# Reading a Nanobody Interface, One Substitution at a Time

The target, an acetyltransferase (GNAT) domain-containing protein from Bacillales: MQYYKLQAEELKELGYLNNEVVFGIDQFIGNPNLFNKGYGTIMVCKFIELIINITDAEIIIVDPEFSNERAIRCYEKCGFTKVKTINNESALLMEFINTEI

The starting binder, a nanobody: QVQLQESGGGLVAAGGSLRLSCAASGNIDSIFSAGWYRQAPGKERELVASITSRGDTYYADSVKGRFTISRDNAKNTVYLAMASLKPEDTAVYYCAARPVRRRKPVYPDKDRILYWGQGTQVTVSS

Backbone model:
């Protein structure tokens, strides 16, 4: 799994304040075999902790396909909440808010 | 479920000062991050100042050194102190905020990352 910091144009497009520190997670989490055994959940939760520990992230986002219920449930178990559909309703923006500041 | 109410706008002479307030109420424990936007007639809404959850601030170049954003989480209120006002600062000013909610929602309000107030008019006369 990889992560990236959103730049000002991306923040504006999604409706975030331009100085919010928002990180996205890359799509490696789409492997359905890992989700079937709960390993995806453990891996995602540990990756979120890593990002918070090594960066100044305030918000972490993911954008699973809207139809991918397993990935969505996995992210919800890790503390993500549904925000809105994006990419012409093909993806679901979900976010984790770091309240431990 | 979260409501924002701006106050403190009005008519002021150039060079004067105003302090805008934005009080948050409803399903809110504290303000996570907030900003002030403005929209002048015939122009797009622009971000003027913002404050993050960590307290970092941003100011548009046109207002740096004259405006100060702050917040009081005990009162769930965000402020914009405006000094050395110019006629070009004339606009409707909008508060926007992301709350930390008392109850974690299963689904936040659809299509809403920030909550918005109704706006307050600031008019700076020459």
């Amino acid at each position: 799994m990889q992560y990236y910091k959103l730049q000002a144009e991306e923040l504006k497009e999604l409706g975030y304040l331009n100085n919010e520190v928002v990180f996205g997670i890359d799509q490696f989490i789409g492997n359905p075999n890992l989700f079937n055994k709960g390993y995806g959940t453990i891996m995602v939760c540990k990756f979120i902790e890593l990002i918070i520990n090594i960066t100044d992230a305030e918000i972490i986002i993911v954008d699973p396909e809207f139809s991918n219920e397993r990935a969505i449930r996995c992210y919800e178990k890790c503390g993500f909440t549904k925000v809105k559909t994006i990419n012409n309703e093909s993806a679901l923006l979900m976010e984790f808010i770091n309240t431990e500041i | 479920q979260v409501q924002l109410q701006e106050s403190g706008g009005g008519l002021v002479a150039a060079g004067g000062s105003l302090r805008l307030s934005c009080a948050a109420s409803g399903n809110i424990d504290s303000i996570f991050s907030a900003g002030w936007y403005r929209q002048a007639p015939g122009k797009e809404r622009e971000l003027v100042a913002s404050i993050t959850s960590r307290g970092d601030t941003y100011y548009a170049d046109s207002v740096k050194g004259r405006f100060t954003i702050s917040r009081d989480n005990a009162k769930n209120t965000v402020y914009l102190a405006m000094a050395s006002l110019k006629p070009e600062d004339t606009a409707v000013y909008y508060c926007a905020a992301r709350p930390v909610r008392r109850r974690k929602p299963v689904y936040p309000d659809k299509d809403r990352i920030l909550y918005w107030g109704q706006g307050t008019q600031v008019t700076v006369s020459s």

Numbers run sequentially along each chain, so they don't follow an antibody numbering scheme. Every structure and every verdict on binding here is computed; none is measured.

The site on the target mixes three kinds of surface. Acidic residues (Glu20, Asp56, Glu58, Glu95) lie near greasy ones (Leu17, Ile59, Ile97, Ile101), and a strand carrying Lys82, Val83 and Lys84 runs along one side. In the starting model, the binder's Arg98 forms salt bridges with Glu20 and Glu95, while its Arg54 reaches Asp56 and Glu58. Binder Phe32 covers Ile59 and Ile97, Tyr58 rests on Asn18 and Asn19, and Ile113 sits against Tyr16 and Val83.

## 1. Arg98→Val

Arg98, in CDR3, bridges target Glu20 and Glu95 and lies against Ile59. Would Arg98→Val make the binder better?

Probably not; it is predicted to be worse. The model finds no reliable placement for the variant, so its new contacts can't be read. Valine is uncharged and can't replace the salt bridges, a likely cause. Arg98 stays.

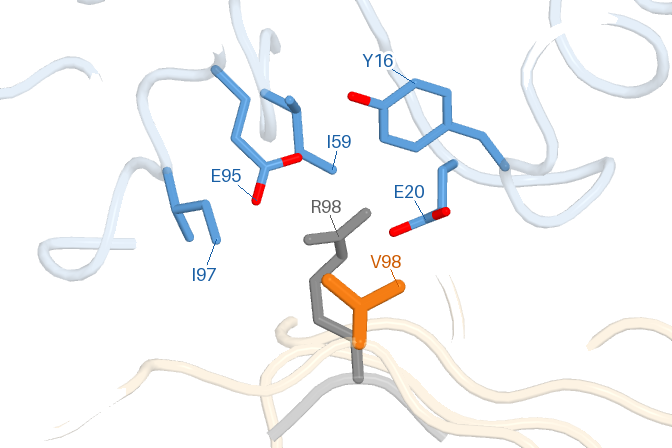
Arg98→Val, with the old side chain in gray, the new one in orange, and target residues including Glu20, Ile59 and Glu95 in blue. Each close-up shows one of several predicted models, with close polar atoms joined by dashes; the text follows the consensus of the predictions, so the two can differ.

## 2. Phe32→Arg, Ala34→Trp, Tyr107→Lys

Phe32 (CDR1) packs against target Glu58, Ile59 and Ile97. Ala34 only grazes Leu17, and Tyr107 (CDR3) only grazes Lys82. Does the variant carrying all three substitutions gain or lose affinity relative to the incumbent?

It is predicted to lose affinity. No dependable pose emerges, and the three effects can't be separated. One plausible contributor is arginine's charge replacing a greasy ring beside two isoleucines. The incumbent is unchanged.

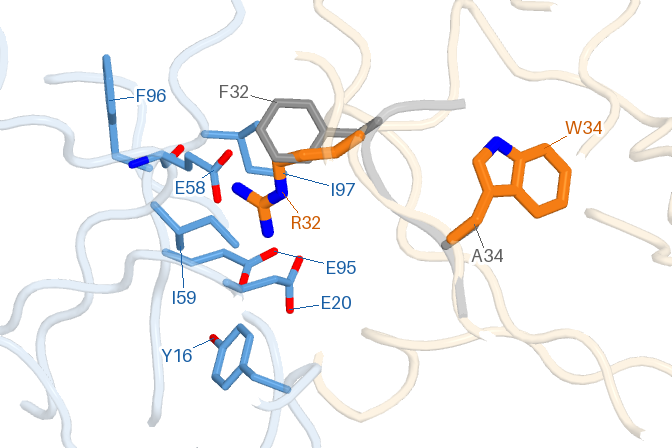
Phe32→Arg and Ala34→Trp, laid onto the earlier design's pose, near target Glu20, Glu58, Ile59 and Ile97.

## 3. Lys110→Phe

Lys110, in CDR3, makes only slight contact with target Val83, which has a lysine on either side. Does Lys110→Phe make the binder stickier?

Yes, stickier, by prediction. Phe110 packs against Val83, Lys84 and Leu92, and the neighboring Asp111 gains a backbone-to-backbone hydrogen bond with Lys82. The likely reason is that a greasy ring covers this strand better than another positive charge does. Phe110 is carried forward.

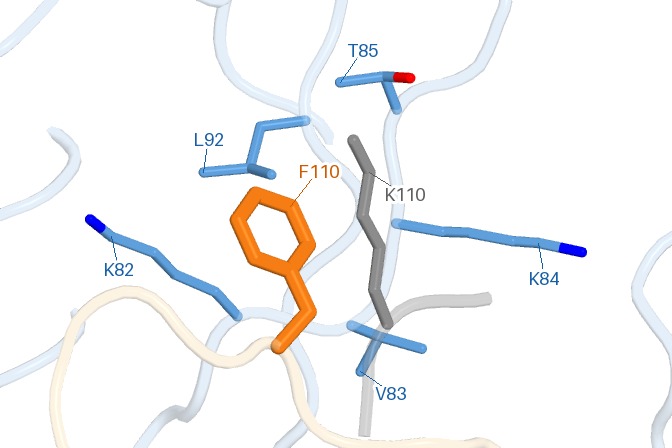
Lys110→Phe beside target Lys82, Val83, Lys84 and Leu92.

## 4. Ile113→Tyr

Ile113, also in CDR3, packs against target Tyr16 and Val83. Does the binder hold the target better with tyrosine here?

No, much worse, according to the prediction. The new side chain has no trustworthy position. Tyrosine is bulkier than isoleucine and may not fit the same space. Ile113 remains.

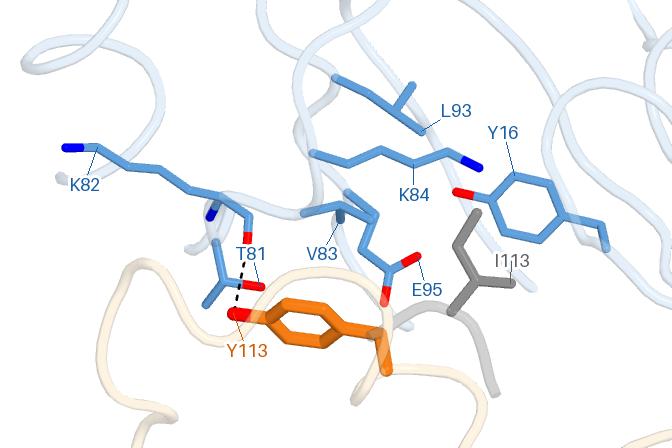
Ile113→Tyr near target Tyr16, Val83 and Leu93.

## 5. Tyr58→Asn, Arg98→Phe, Asp111→Gln

Tyr58 (CDR2) rests on target Asn18 and Asn19. Arg98 keeps its salt bridges to Glu20 and Glu95 and also touches Tyr16, Ile59 and Ile97. Asp111 pairs with Lys82 through its backbone. Would this triple variant hurt the binder's grip?

Yes, it is expected to weaken binding greatly. The new contacts are unresolved and the blame is shared, though phenylalanine, like valine before it, can't form Arg98's salt bridges. None of the three is kept.

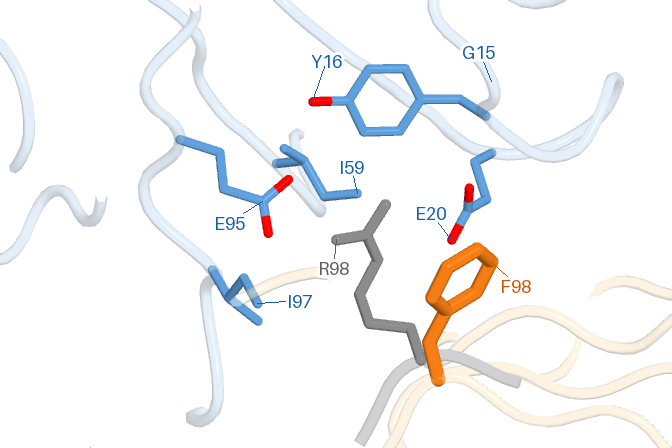
Arg98→Phe near target Tyr16, Glu20, Ile59 and Glu95.

## 6. Tyr58→Val, Ile113→Leu

Tyr58 still sits on target Asn18 and Asn19, and Ile113 on Tyr16 and Val83. If the need is for a binder at least as good as the incumbent, does this pair clear the bar?

No, it is predicted to fall far short. No clear pose explains why. Valine removes Tyr58's aromatic ring, while Ile113→Leu merely reshapes a greasy side chain, so the first change is the likelier problem. That remains unproven, and both residues revert.

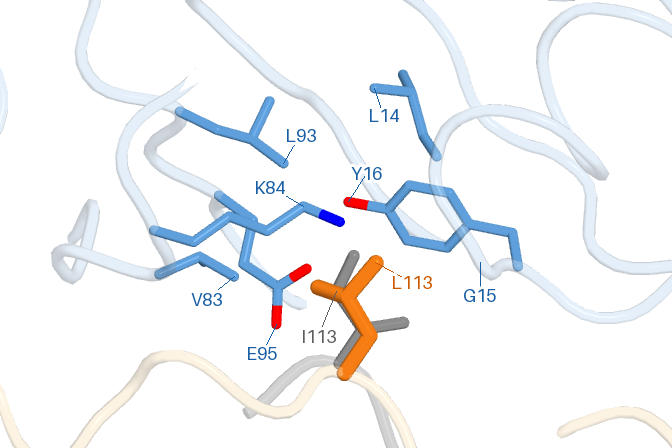
Ile113→Leu near target Gly15, Tyr16, Val83 and Leu93.

## 7. Ser53→Asn

Ser53, in CDR2, hydrogen-bonds to target Glu58 through both its backbone and its side chain. Would Ser53→Asn make the binder better?

Probably not; it looks far worse in the prediction. Asparagine is also polar, so lost polarity is a poor explanation. Its greater size may be the trouble, but the modelled pose is too uncertain to show it. Ser53 stays.

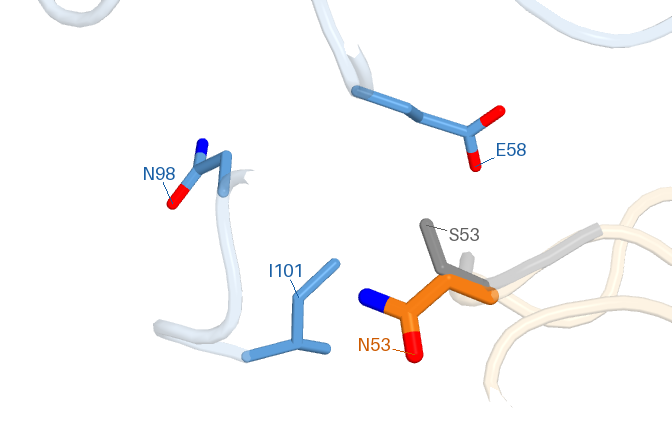
Ser53→Asn near target Glu58, Asn98 and Ile101.

## 8. Phe32→Trp, Arg54→His

Phe32 packs against target Glu58, Ile59 and Ile97. Arg54 (CDR2) lies along Asp56, Glu58 and Ile101, with its side chain bonded to the backbone of Asp56 and its own backbone bonded to Glu58. Does this variant lose or gain affinity?

It loses a great deal, by prediction. No settled pose assigns the fault. Histidine is shorter than arginine and mostly uncharged, so a weaker hold on the acidic residues is plausible. The incumbent stands.

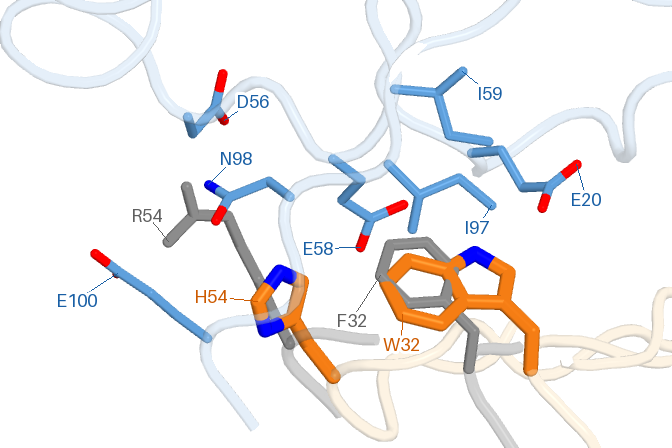
Phe32→Trp and Arg54→His near target Asp56, Glu58, Ile59 and Ile97.

## 9. Val100→Ala, Asp111→Glu

Val100 (CDR3) packs against target Thr99, and Asp111 pairs with Lys82, backbone to backbone. Do these two substitutions make the binder stickier?

Yes, stickier, the prediction says. Ala100 has no lasting contact, Glu111 keeps the backbone pairing, and Arg54's side chain adds a hydrogen bond to the backbone of Ala57. These contacts don't clearly explain the gain, and the credit can't be divided. Both substitutions are carried forward.

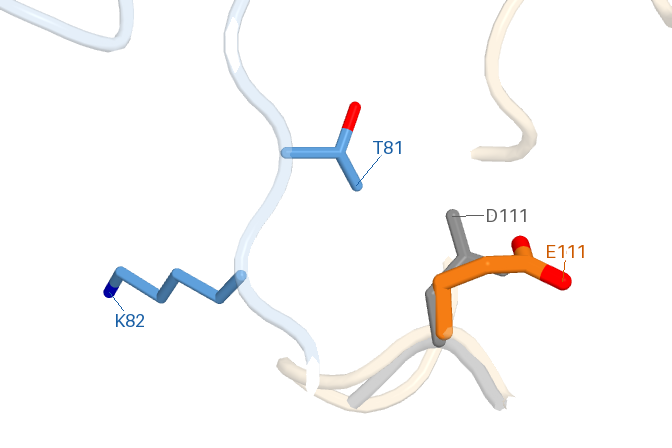
Asp111→Glu beside target Thr81 and Lys82.

## 10. Leu114→Tyr

Leu114, in CDR3, packs against target Leu17. Does the binder bind better with tyrosine there?

No, worse, by prediction, even though the contacts look richer. Tyr114 touches Tyr16 and Leu17 and hydrogen-bonds to Glu20 and to the backbone of Leu17. Elsewhere, the binder's Asp56 now lies close to the target's Glu58, and two negative charges repel. Whether that accounts for the loss is unclear. Leu114 stays.

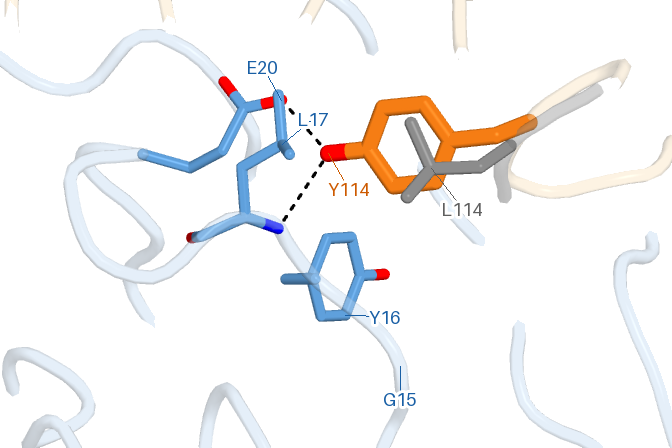
Leu114→Tyr near target Tyr16, Leu17 and Glu20.

## 11. Thr52→Arg, Arg54→Gln, Thr57→Asn

All three residues are in CDR2. Thr52 packs against target Asn19 and hydrogen-bonds to Glu58. Arg54 holds Asp56, Ala57 and Glu58 and covers Ile101. Thr57 has only marginal contact with Asn19. Would this variant hurt the grip?

Yes, it is predicted to weaken binding severely. The pose is unresolved and the cause can't be isolated, but glutamine lacks the positive charge that arginine offers the acidic residues. All three revert.

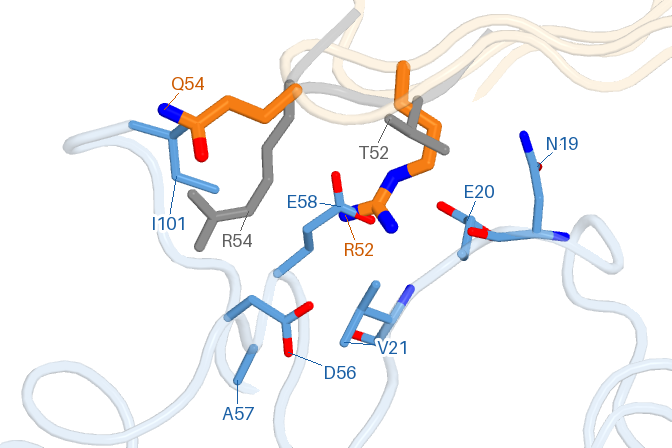
Thr52→Arg and Arg54→Gln, laid onto the earlier design's pose, near target Asn19, Asp56 and Glu58.

## 12. Ser53→Ala, Asp56→Asn, Ile113→Leu

Ser53 hydrogen-bonds to target Glu58, the binder's Asp56 uses its backbone to bond with Asn19, and Ile113 packs against Tyr16 and Val83. Does this variant at least match the incumbent?

Yes, and it is predicted to surpass it by a wide margin. Ala53 swaps its hydrogen bond for packing against Ile101, Asn56 keeps its backbone bond, and Leu113 also reaches Gly15. Phe32 newly touches Asn98 and Ile101; Arg98 gains Tyr16 but loses Ile97. Removing a negative charge near Glu58 may help, though the three substitutions share the credit. All are carried forward.

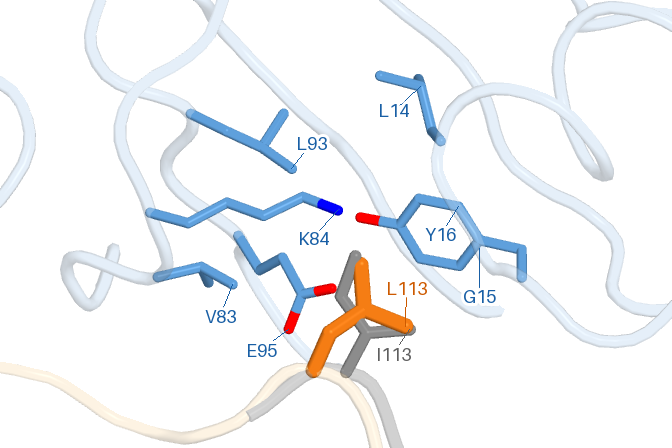
Ile113→Leu near target Gly15, Tyr16 and Val83.

## 13. Phe32→Tyr, Phe110→Glu

Phe32 now covers target Glu58, Ile59, Ile97, Asn98 and Ile101, while Phe110 packs against Lys82, Val83, Lys84 and Leu92. Would changing both improve the binder?

Probably not; it is predicted to be far worse. Tyr32 gains hydrogen bonds to the backbone of Glu58 and Asn98 but loses Ile101. Glu110 has no stable contact, and Glu111 loses its backbone pairing with Lys82. The loss of greasy packing at 110 is a reasonable suspect. Neither change is kept.

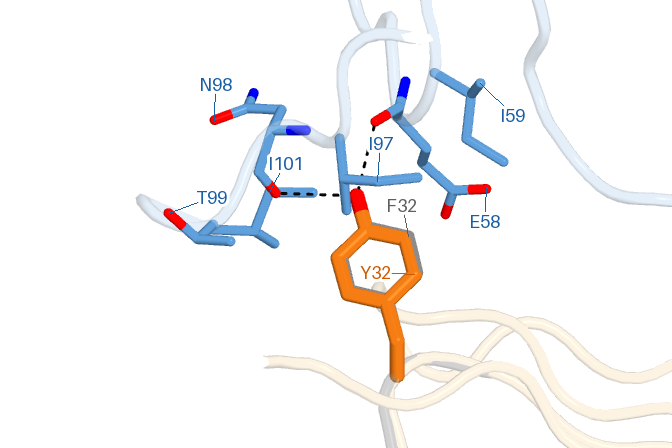
Phe32→Tyr near target Glu58, Ile59, Asn98 and Ile101.

## 14. Phe110→Glu

Here the second of those substitutions stands alone, replacing the ring that covers target Lys82, Val83, Lys84 and Leu92. Is affinity gained or lost?

It is lost, and heavily, by prediction. Glu110 again makes no steady contact, and the Glu111–Lys82 backbone pairing goes too. A negative charge might seem welcome near two lysines, but it apparently can't make up for the lost packing. Phe110 stays.

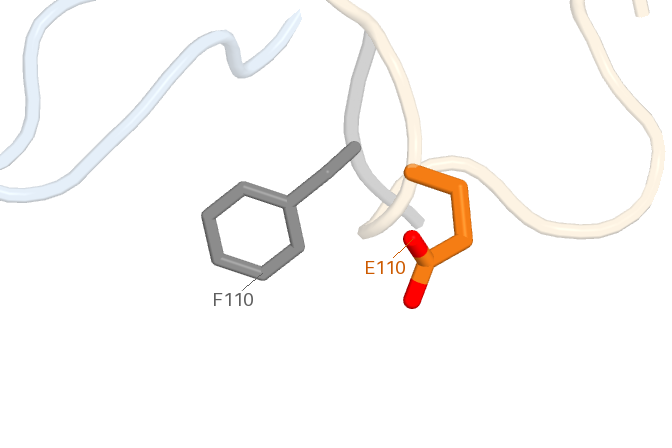
Phe110→Glu, with the old binder laid onto the new pose and no target residue close enough to be drawn.

## 15. Ser33→Tyr, Arg54→Lys

Ser33 (CDR1) hydrogen-bonds to target Glu20, and Arg54 holds Asp56, Ala57, Glu58 and Ile101. Do these substitutions make the binder stickier?

No, far less sticky, according to the prediction. With no firm pose and two changes, the cause stays open. Lysine keeps the positive charge but has fewer hydrogen-bonding groups than arginine, which may matter. Both residues revert.

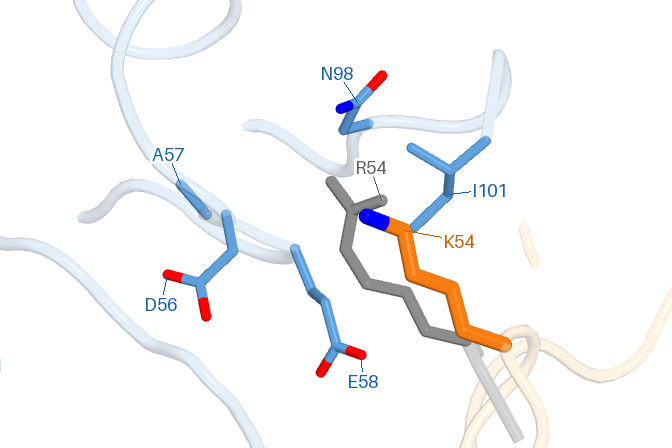
Arg54→Lys, laid onto the earlier design's pose, near target Asp56, Ala57, Glu58 and Ile101.

## 16. Ser50→Arg, Leu113→Ile

Ser50 (CDR2) packs against target Leu17 and hydrogen-bonds to Asn19. Leu113 rests on Gly15, Tyr16 and Val83. Does the binder do better with this pair?

No, much worse, by prediction. The new contacts are unclear. Isoleucine served at 113 in earlier incumbents, so the far larger arginine at 50 is the stronger suspect, though not an isolated one. The incumbent holds.

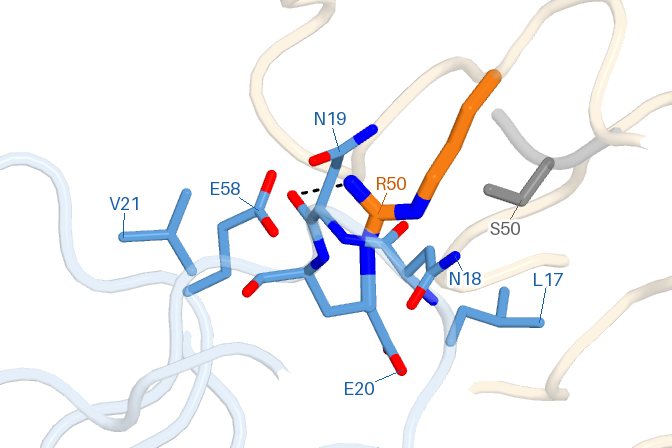
Ser50→Arg near target Leu17, Asn18, Asn19 and Glu20.

## 17. Tyr58→Trp

Tyr58 packs against target Asn18 and Asn19 and hydrogen-bonds to Asn18. Would tryptophan hurt the grip?

No, binding is predicted to hold about steady. Trp58 still packs against both asparagines but loses the hydrogen bond. Another broad aromatic ring probably preserves most of what matters. With no gain, Tyr58 stays.

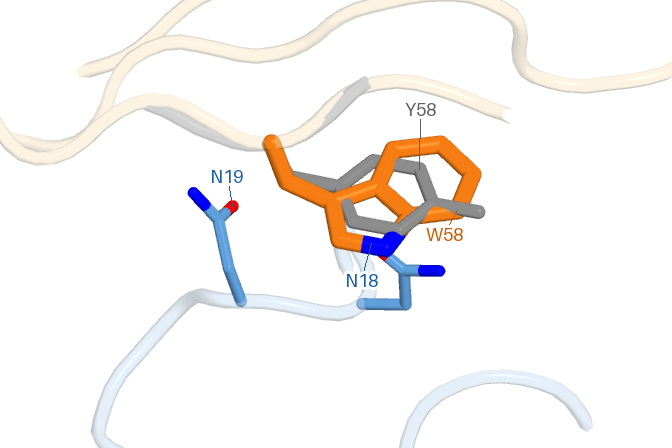
Tyr58→Trp beside target Asn18 and Asn19.

## 18. Thr52→Arg, Leu114→Gly

Thr52 packs against target Asn19 and hydrogen-bonds to Glu58, and Leu114 packs against Leu17. Is this variant at least as good as the incumbent?

No, it is expected to fall far short. The pose is unresolved, and either change could be responsible. Glycine has no side chain with which to cover Leu17, a probable part of the loss. Both residues revert.

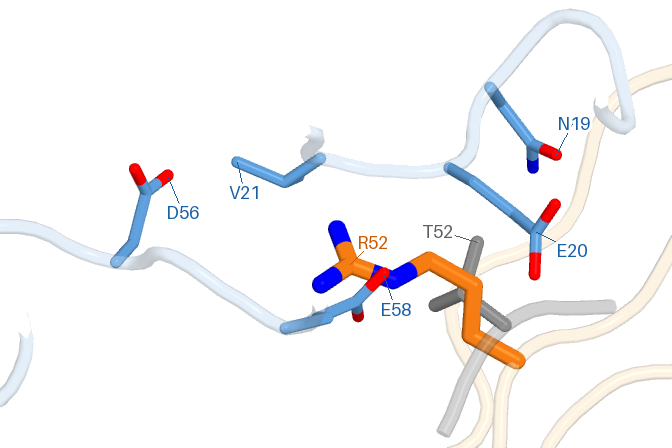
Thr52→Arg, laid onto the earlier design's pose, near target Asn19, Asp56 and Glu58.

## 19. Glu111→Arg

Glu111 pairs with target Lys82, backbone to backbone. Would Glu111→Arg make the binder better?

Probably not; the prediction is far worse. Arg111 keeps the backbone pairing, but the binder's Lys104 loses its side-chain hydrogen bond to the backbone of Gly79. A positive charge beside Lys82 is likely unfavorable. Glu111 stays.

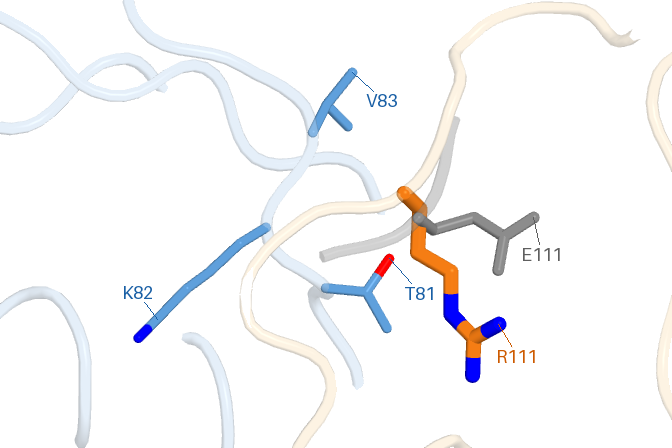
Glu111→Arg beside target Thr81, Lys82 and Val83.

## What this target wants from a binder

The overall best is the variant from section 12, predicted to be far better than the start. It carries Ser53→Ala, Asp56→Asn, Val100→Ala, Lys110→Phe, Asp111→Glu and Ile113→Leu: QVQLQESGGGLVAAGGSLRLSCAASGNIDSIFSAGWYRQAPGKERELVASITARGNTYYADSVKGRFTISRDNAKNTVYLAMASLKPEDTAVYYCAARPARRRKPVYPDFERLLYWGQGTQVTVSS

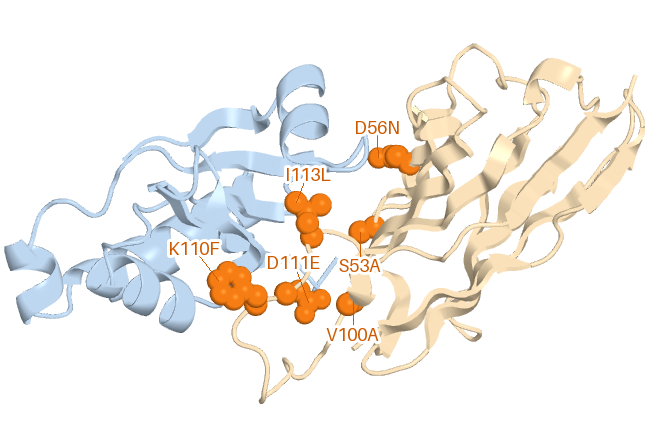
The whole final complex, with the target in pale blue, the binder in pale orange, and the side chains that differ from the start as orange spheres.

The predictions favor matching each part of the site with its own chemistry. Against the lysine-bearing strand, position 110 wants a greasy aromatic: phenylalanine beats lysine, and glutamate alone undoes the benefit. Next door, position 111 is best kept acidic, since arginine fares badly.

Facing the target's acidic residues, arginine is favored at 98, where valine alone is worse. Arginine also looks valuable at 54, but histidine, glutamine and lysine were each tried there only alongside other changes.

Position 58 suits a broad aromatic, with tyrosine and tryptophan about equal. Leucine at 114 outdoes tyrosine despite the latter's extra hydrogen bonds, a reminder that more contacts needn't mean better predicted binding. At 113, leucine or isoleucine fits and tyrosine doesn't. Position 53 accepts serine or alanine but not asparagine, which suggests keeping it small.

Some lessons stay tentative. Phenylalanine at 32 covers the greasy patch well, but its replacements never appeared alone. The same caution applies to arginine at 50 or 52, found only in losing combinations, and to the gain from neutral asparagine at 56. The safest course is to keep the arginines and greasy contacts in place, and to avoid bulk at tight positions and positive charge beside the target's lysines.